Designing a minibinder for an ImmA/IrrE family metallo-endopeptidase

The site on this ImmA/IrrE family metallo-endopeptidase from Dermabacteraceae posed two chemical problems at once. An exposed β-strand edge offered backbone hydrogen bonds to a partner in the right register, while the hydrophobic side chains and polar loops around it called for a complementary surface.

Target sequence: MECPLPLRTSGRRRRTHHPMTTTSLPDTWTGPTTNQLIDSATDAGLIVCWISPRHPRQAAYAHAGGIIWLRRDLTDAEARSLLAHELGHCYYGDDGPQPPDIEARAWRWAARLLITDGAYAMAERQVGPSVPGLAEHLHVTSEAVAAYQSILRRVA

Starting 64-residue binder: MTREEKIEQLREALRKLKKALAEGTTVPVQLEVDPDDPDEEIQELLKQAREVMKKIKENLKKAQ

Backbone model:
């Protein structure tokens, strides 16, 4: 009830802004910006806390508390990806320790939000299939890219 | 951030949230507070902020 729905709502798209100063592939930074993800968290009734860079965790979601925490020293690509990941935990209602399956599920949710099929195909043509190169090109973390690739392998 | 700075930030966020609730609007809340801060007052202020944010969300849904 509090969490956003999955990526099925294509008719909700707003007009995209097209800055004249795009420095790489058009649409390489597809999906929501960090600010748009913060707005999604607000709409879900969540508070976003930017935590100490010395905190051992980069990000977390506390389901019972309605809080997403992110370290304030994250790069924009890290913040964008981790925020989407924690919103995935919110979507599934994950609470308590996160085993690898639950983490993977949240990363797949985030990958579907952050990476479009078109942007991925273009990036792979330009930099190859290596996860670190794709992550840099798509402006996301390696976990998001790996999760996107795992979705492709599941279809195959 | 010092303890006093964290508390001041939370009190300011809470003031903004209560004002937004009274005006029938919302405001994004971003805080620089660790989630496991052991301070009892910090945890209480966070709890109050979450409660007001939930009321704001409920009110905005009814206005639609």
């Amino acid at each position: 009830m509090e969490c956003p729905l999955p990526l099925r709502t294509s008719g909700r798209r707003r007009r995209t802004h097209h800055p004249m100063t795009t420095t790489s592939l058009p649409d390489t930074w597809t999906g929501p910006t960090t600010n748009q993800l913060i707005d999604s968290a607000t709409d879900a009734g969540l508070i976003v806390c930017w935590i100490s860079p010395r905190h051992p965790r980069q990000a977390a979601y506390a389901h019972a508390g309605g809080i997403i925490w992110l370290r304030r020293d994250l790069t924009d690509a890290e913040a964008r990806s981790l925020l989407a990941h924690e919103l995935g935990h919110c979507y599934y209602g994950d609470d308590g320790p996160q085993p690898p399956d639950i983490e993977a599920r949240a990363w797949r949710w985030a990958a579907r939000l952050l990476i479009t099929d078109g942007a991925y195909a273009m990036a792979e043509r330009q930099v190859g299939p290596s996860v670190p190169g794709l992550a840099e090109h798509l402006h996301v973390t390696s976990e998001a890219v790996a999760a996107y690739q795992s979705i492709l392998r599941r279809v195959a | 951030m010092t303890r006093e700075e964290k508390i001041e930030q939370l009190r300011e966020a809470l003031r903004k949230l209560k004002k937004a609730l009274a005006e029938g609007t919302t405001v994004p809340v971003q805080l620089e507070v660790d989630p496991d801060d052991p301070d009892e007052e910090i945890q209480e202020l966070l709890k109050q902020a979450r409660e007001v944010m939930k009321k704001i969300k409920e009110n905005l849904k009814k206005a639609q």

All structures were predictions, and every effect on binding was inferred from those models rather than measured.

The starting binder paired its strand with the target's Val48 and Trp50 and laid its second helix across the target's Ile47. Each design was compared with the parent sequence, meaning the best one found up to that point.

1. Val29 to Tyr and Met53 to Gln came first. In the binder's strand, Val29 had packed against target Ile47 and made a backbone hydrogen bond to target Val48, while Met53, in the second helix, had rested on target Gly45. The design was predicted to bind far more weakly. No reliable complex emerged, so neither the bulky ring nor the polar amide could be singled out.

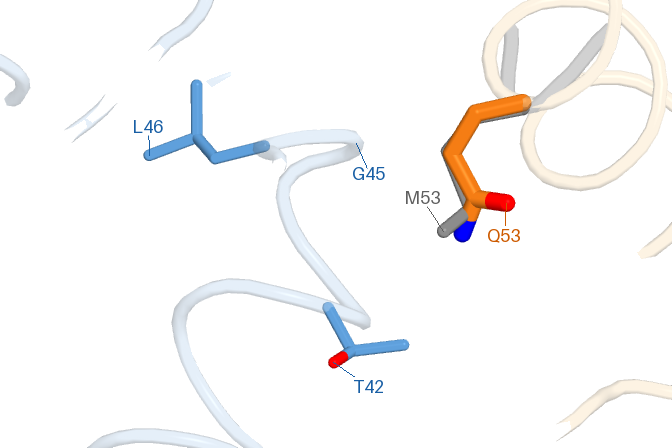
Met53 to Gln, overlaid on the parent pose near target Thr42, Gly45 and Leu46, with the old side chain gray, the new one orange and the target's residues blue. Here and below, any dashes link polar atoms that lie close in one sampled model; a bond that most other predictions lack is treated as absent in the text.

2. In the loop after the strand, Asp34 to Tyr was combined with Pro35 to Met. The aspartate had hydrogen-bonded to the backbone of target Ser52, and the proline had packed on target Ile51 and Trp69. A large drop in affinity was expected. The binder found no convincing placement, perhaps because the loop had lost both a polar anchor and its rigid ring.

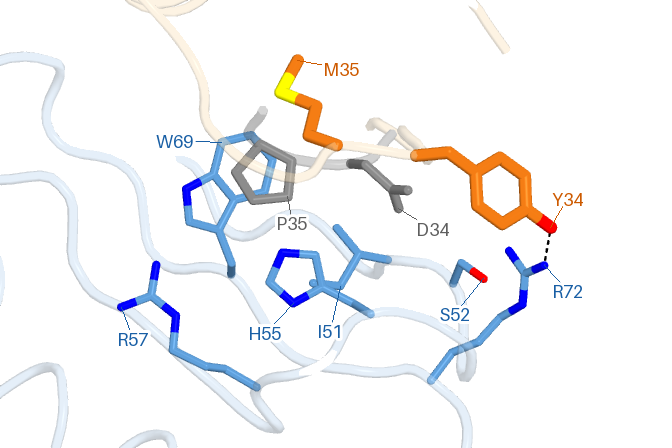
Asp34 to Tyr and Pro35 to Met, with target Ile51, Ser52, His55 and Trp69.

3. Ala49 to Leu changed a second-helix residue that had only grazed target Ile47. This mutation was expected to enhance affinity greatly, and the design became the parent sequence. Leucine reached target Ile47 and Ile67, plausibly filling space against that hydrophobic patch. Binder Val33 also gained a backbone hydrogen bond to target Trp50, although binder Val29 lost its bond to target Val48.

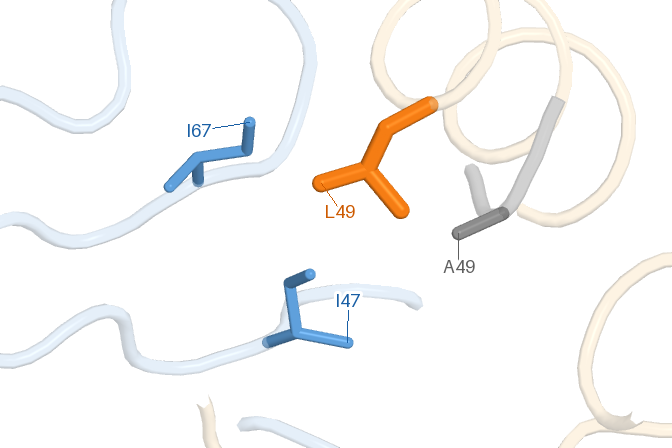
Ala49 to Leu, with target Ile47 and Ile67.

4. Glu32 to Asn, in the strand, accompanied Lys61 to Leu, late in the second helix. The glutamate had brushed target Trp50 and Arg72, and the lysine target Met1 and Glu2. Weaker binding was predicted. Leu61 packed on target Glu2 and Pro4, but Asn32 made only glancing contacts and binder Val33 lost its backbone bond. The new packing apparently did not repay the looser strand pairing.

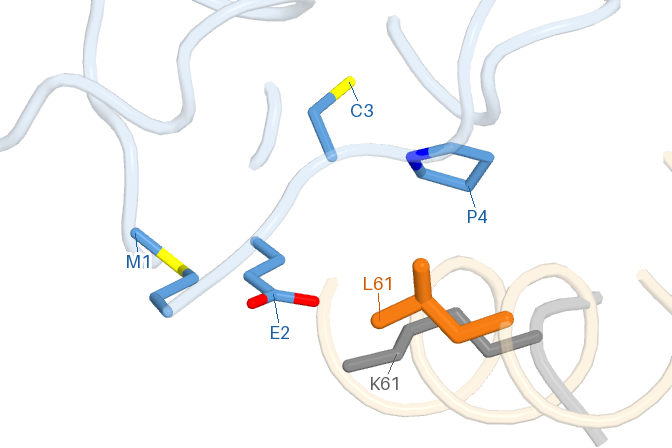
Lys61 to Leu, with target Met1, Glu2, Cys3 and Pro4.

5. Val29 to Ile and Gln30 to Asn altered neighboring strand residues. Val29 had lain against target Ile47, while Gln30 had packed on target Ile38 and hydrogen-bonded to target Trp50. The pair was expected to reduce affinity sharply. No trustworthy pose was obtained. Isoleucine may have crowded the interface, or asparagine may have been too short to reach its partner.

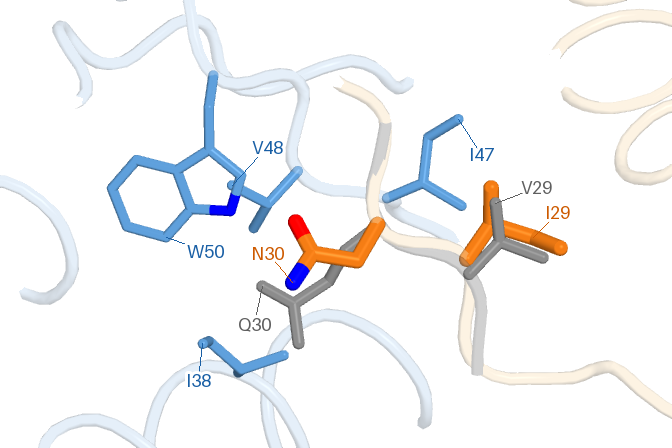
Val29 to Ile and Gln30 to Asn, overlaid on the parent pose near target Ile38, Ile47, Val48 and Trp50.

6. Leu49 to Val and Lys57 to His both fell in the second helix. Leu49 had contacted target Ile47 and Ile67, and Lys57 target Gly45 and Leu46. This design was predicted to bind more tightly and replaced the parent sequence. Val49 only skimmed target Ile47, but His57 packed on target Met1 and Gly45 and hydrogen-bonded to the glycine's backbone. Binder Val29 recovered its backbone bond, and binder Glu32 formed a salt bridge with target Arg72. The binder may have seated better overall, though neither mutation could claim the gain alone.

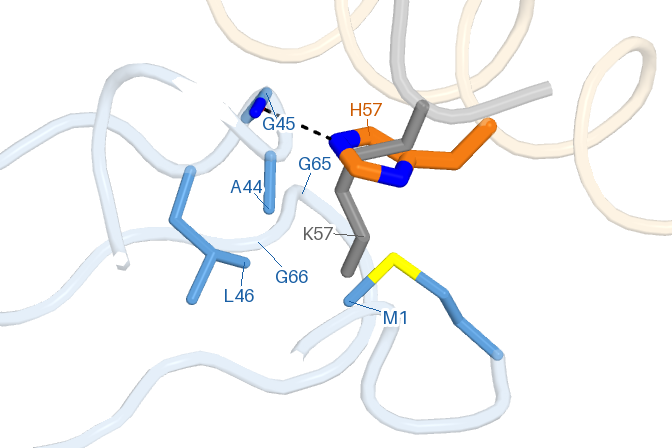
Lys57 to His, with target Met1, Gly45 and Leu46.

7. Asp36 to Pro was paired with Met53 to Leu. The loop aspartate had hydrogen-bonded to target His55, and the helical methionine had spanned target Leu46, Ile47 and Gly65. Predicted affinity fell steeply. Pro36 made no lasting contact, Leu53 packed only on target Gly45, and the binder shifted, breaking the salt bridge. Losing either the hydrogen bond or methionine's flexible reach could have unseated it.

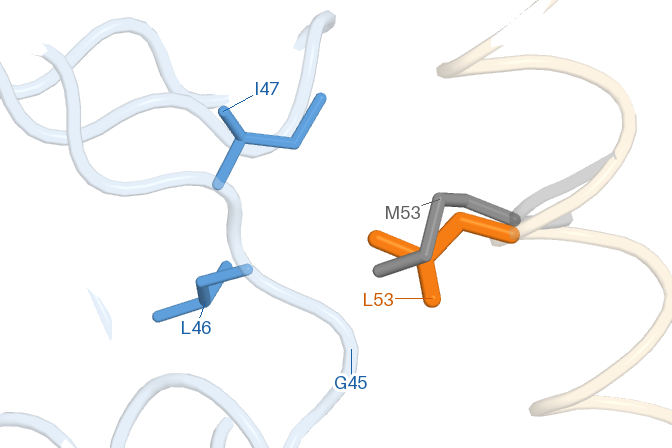
Met53 to Leu, with the parent binder overlaid on the new pose near target Gly45, Leu46 and Ile47.

8. Asp36 to Gln changed only the loop residue that had bonded to target His55. The result was a binder predicted to hold far more weakly. Glutamine found no stable partner, the pose moved, and the salt bridge to target Arg72 disappeared. Polarity alone seemed insufficient here, suggesting that aspartate's charge or shorter length mattered.

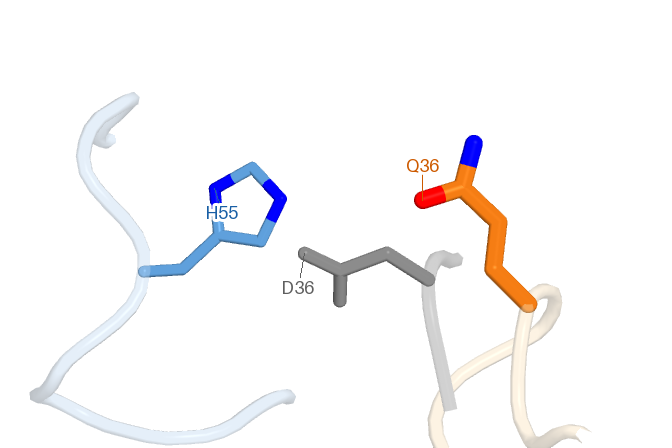
Asp36 to Gln, with target His55.

9. Val27 to Leu, just before the strand, came with His57 to Phe. Val27 had scarcely met target Thr42, whereas His57 had packed on target Met1 and bonded to target Gly45. Much lower affinity was expected. Neither new side chain kept a persistent contact. Phenylalanine retained a ring but could not donate a side-chain hydrogen bond, a plausible cost that could not be separated from the leucine's effect.

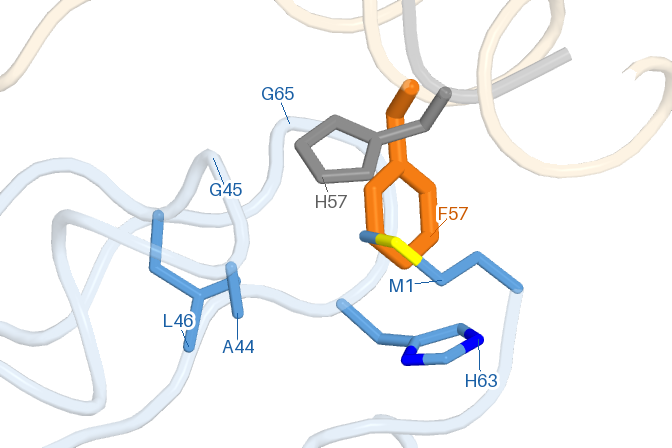
His57 to Phe, with target Met1, Gly45 and Leu46.

10. Val33 to Phe and Lys54 to Ile involved the strand and second helix, respectively. Val33 had packed on target Cys49 and Trp69 and paired with the backbone of target Trp50, while Lys54 had touched target Ala64. The combination was predicted to bind more weakly. The pose shifted, leaving Phe33 with marginal contacts and no backbone bond, and Ile54 against target Met1. The ring was possibly too large for the space valine had occupied.

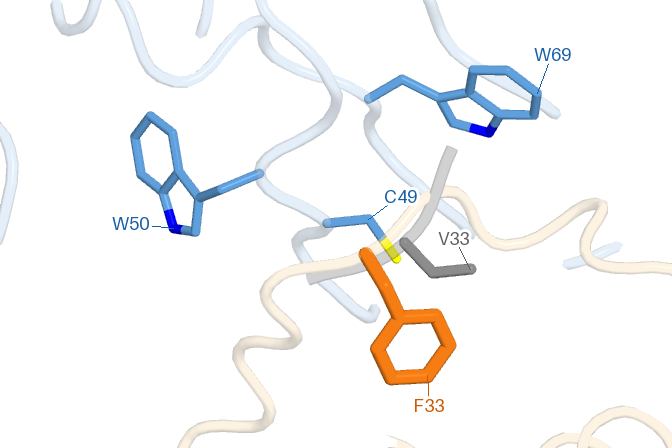
Val33 to Phe, with target Cys49, Trp50 and Trp69.

11. Pro35 to Ala was joined by Leu60 to Met. The loop proline had sat on target Ile51 and Trp69, and the helical leucine had had no regular partner. These mutations were expected to reduce affinity substantially. Ala35 kept only the tryptophan contact, and Met60 just grazed target Asp43 and Ala44. Binder Val33 lost its packing and binder Asp34 a hydrogen bond, consistent with proline having organized its neighbors.

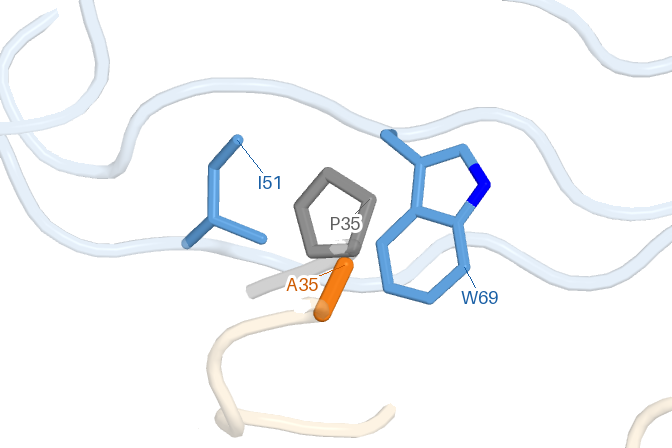
Pro35 to Ala, with target Ile51 and Trp69.

12. Glu23 to Lys, in the first helix, was combined with His57 to Gln. Glu23 had made no sustained target contact, while His57 had engaged target Met1 and Gly45. The prediction was for weaker binding. Lys23 also stayed clear of the target. Gln57 preserved the bond to target Gly45 but lost target Met1, hinting that histidine's ring added useful packing, although the charge reversal may also have contributed.

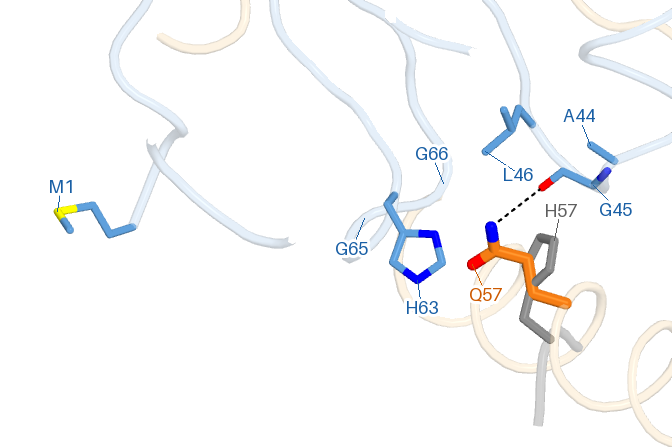
His57 to Gln, with target Met1, Gly45 and Leu46.

13. Leu31 to Ile altered the middle of the strand, where leucine had packed on target Cys49 and made backbone bonds to target Val48 and Trp50. The mutation was expected to reduce affinity. Isoleucine kept all of these and added target Ile47, so its own contacts did not explain the outcome. Binder Val33 lost its packing, however, perhaps because the new branching subtly repositioned the strand.

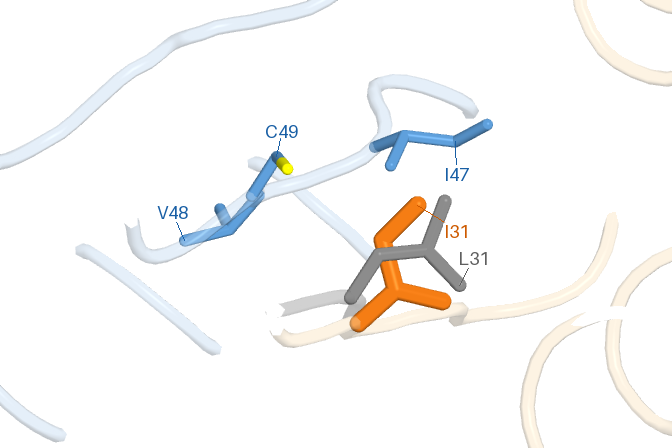
Leu31 to Ile, with target Ile47, Val48 and Cys49.

14. Val29 to Ala shortened the strand residue that had covered target Ile47 and paired with target Val48. Far weaker binding was predicted. No dependable complex formed. Alanine could in principle make the same backbone bond, so valine's hydrophobic bulk or its preference for strands was probably what had held this segment in place.

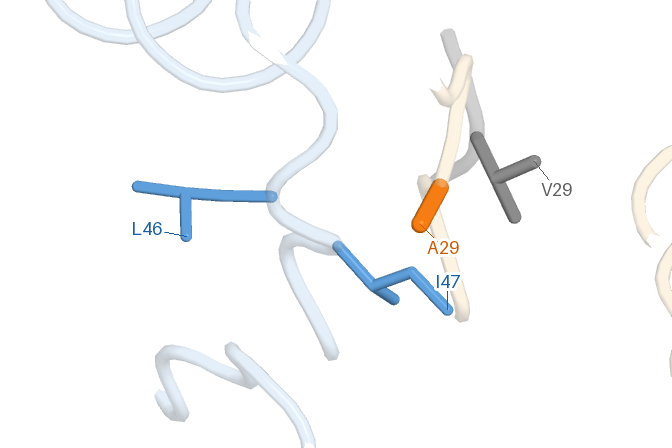
Val29 to Ala, overlaid on the parent pose near target Leu46 and Ile47.

15. Leu31 to Ala trimmed the side chain that had rested on target Cys49. Expected affinity dropped markedly. Both backbone bonds, to target Val48 and Trp50, survived, but the cysteine contact was gone. Together with the isoleucine design, this suggested that the position needed hydrophobic volume of a particular shape as well as strand pairing.

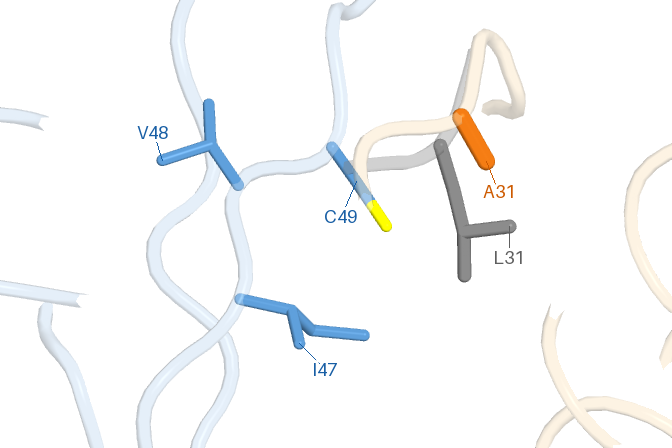
Leu31 to Ala, with target Ile47, Val48 and Cys49.

16. Asp36 to Tyr and Lys54 to Met replaced the loop's partner for target His55 and the helix's contact with target Ala64. The design was predicted to bind much more weakly. Tyr36 lay only loosely near target Ala62 and Trp69, and Met54 had no consistent partner. As with the other replacements of Asp36, the missing histidine bond was a likely contributor.

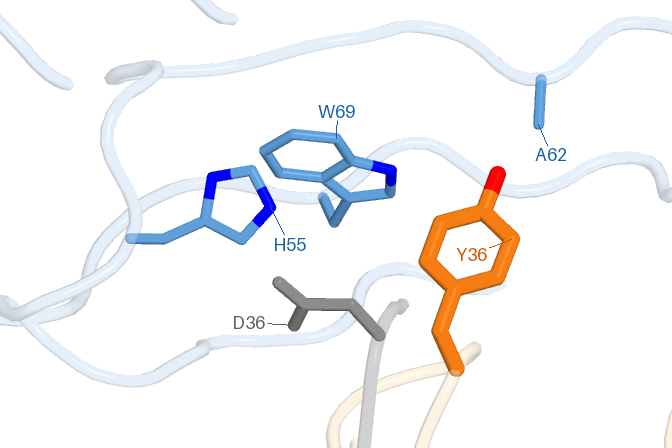
Asp36 to Tyr, with target His55, Ala62 and Trp69.

Design 6 was the best overall, differing from the start by Ala49 to Val and Lys57 to His. Its interface was modelled with confidence, and it was predicted to bind far more tightly than the starting binder.

Final sequence: MTREEKIEQLREALRKLKKALAEGTTVPVQLEVDPDDPDEEIQELLKQVREVMKKIHENLKKAQ

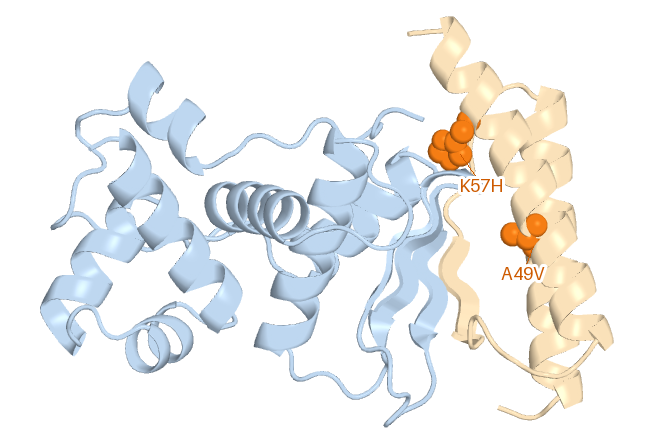
The final complex, with the target pale blue, the binder pale orange and the side chains that differ from the start shown as orange spheres.

The predictions favored a binder strand paired with target Val48 and Trp50 and carrying closely fitted aliphatic side chains: Val29, Leu31 and Val33, against target Ile47, Cys49 and Trp69. Binder Gln30 and Glu32 supplied polar partners for target Trp50 and Arg72. In the binder's loop, the models preferred a rigid Pro35 on target Ile51 and Trp69, flanked by Asp34 and Asp36 bonding to target Ser52 and His55.

On the binder's second helix, they favored leucine over alanine at position 49, or better still valine together with His57, which both packed and hydrogen-bonded at target Gly45. Met53 and Lys54 completed that face, though neither was tested alone. The changes to avoid, on these predictions, were shrinking or reshaping the strand's hydrophobic residues, removing the loop proline, and trading short polar anchors for longer or aromatic side chains.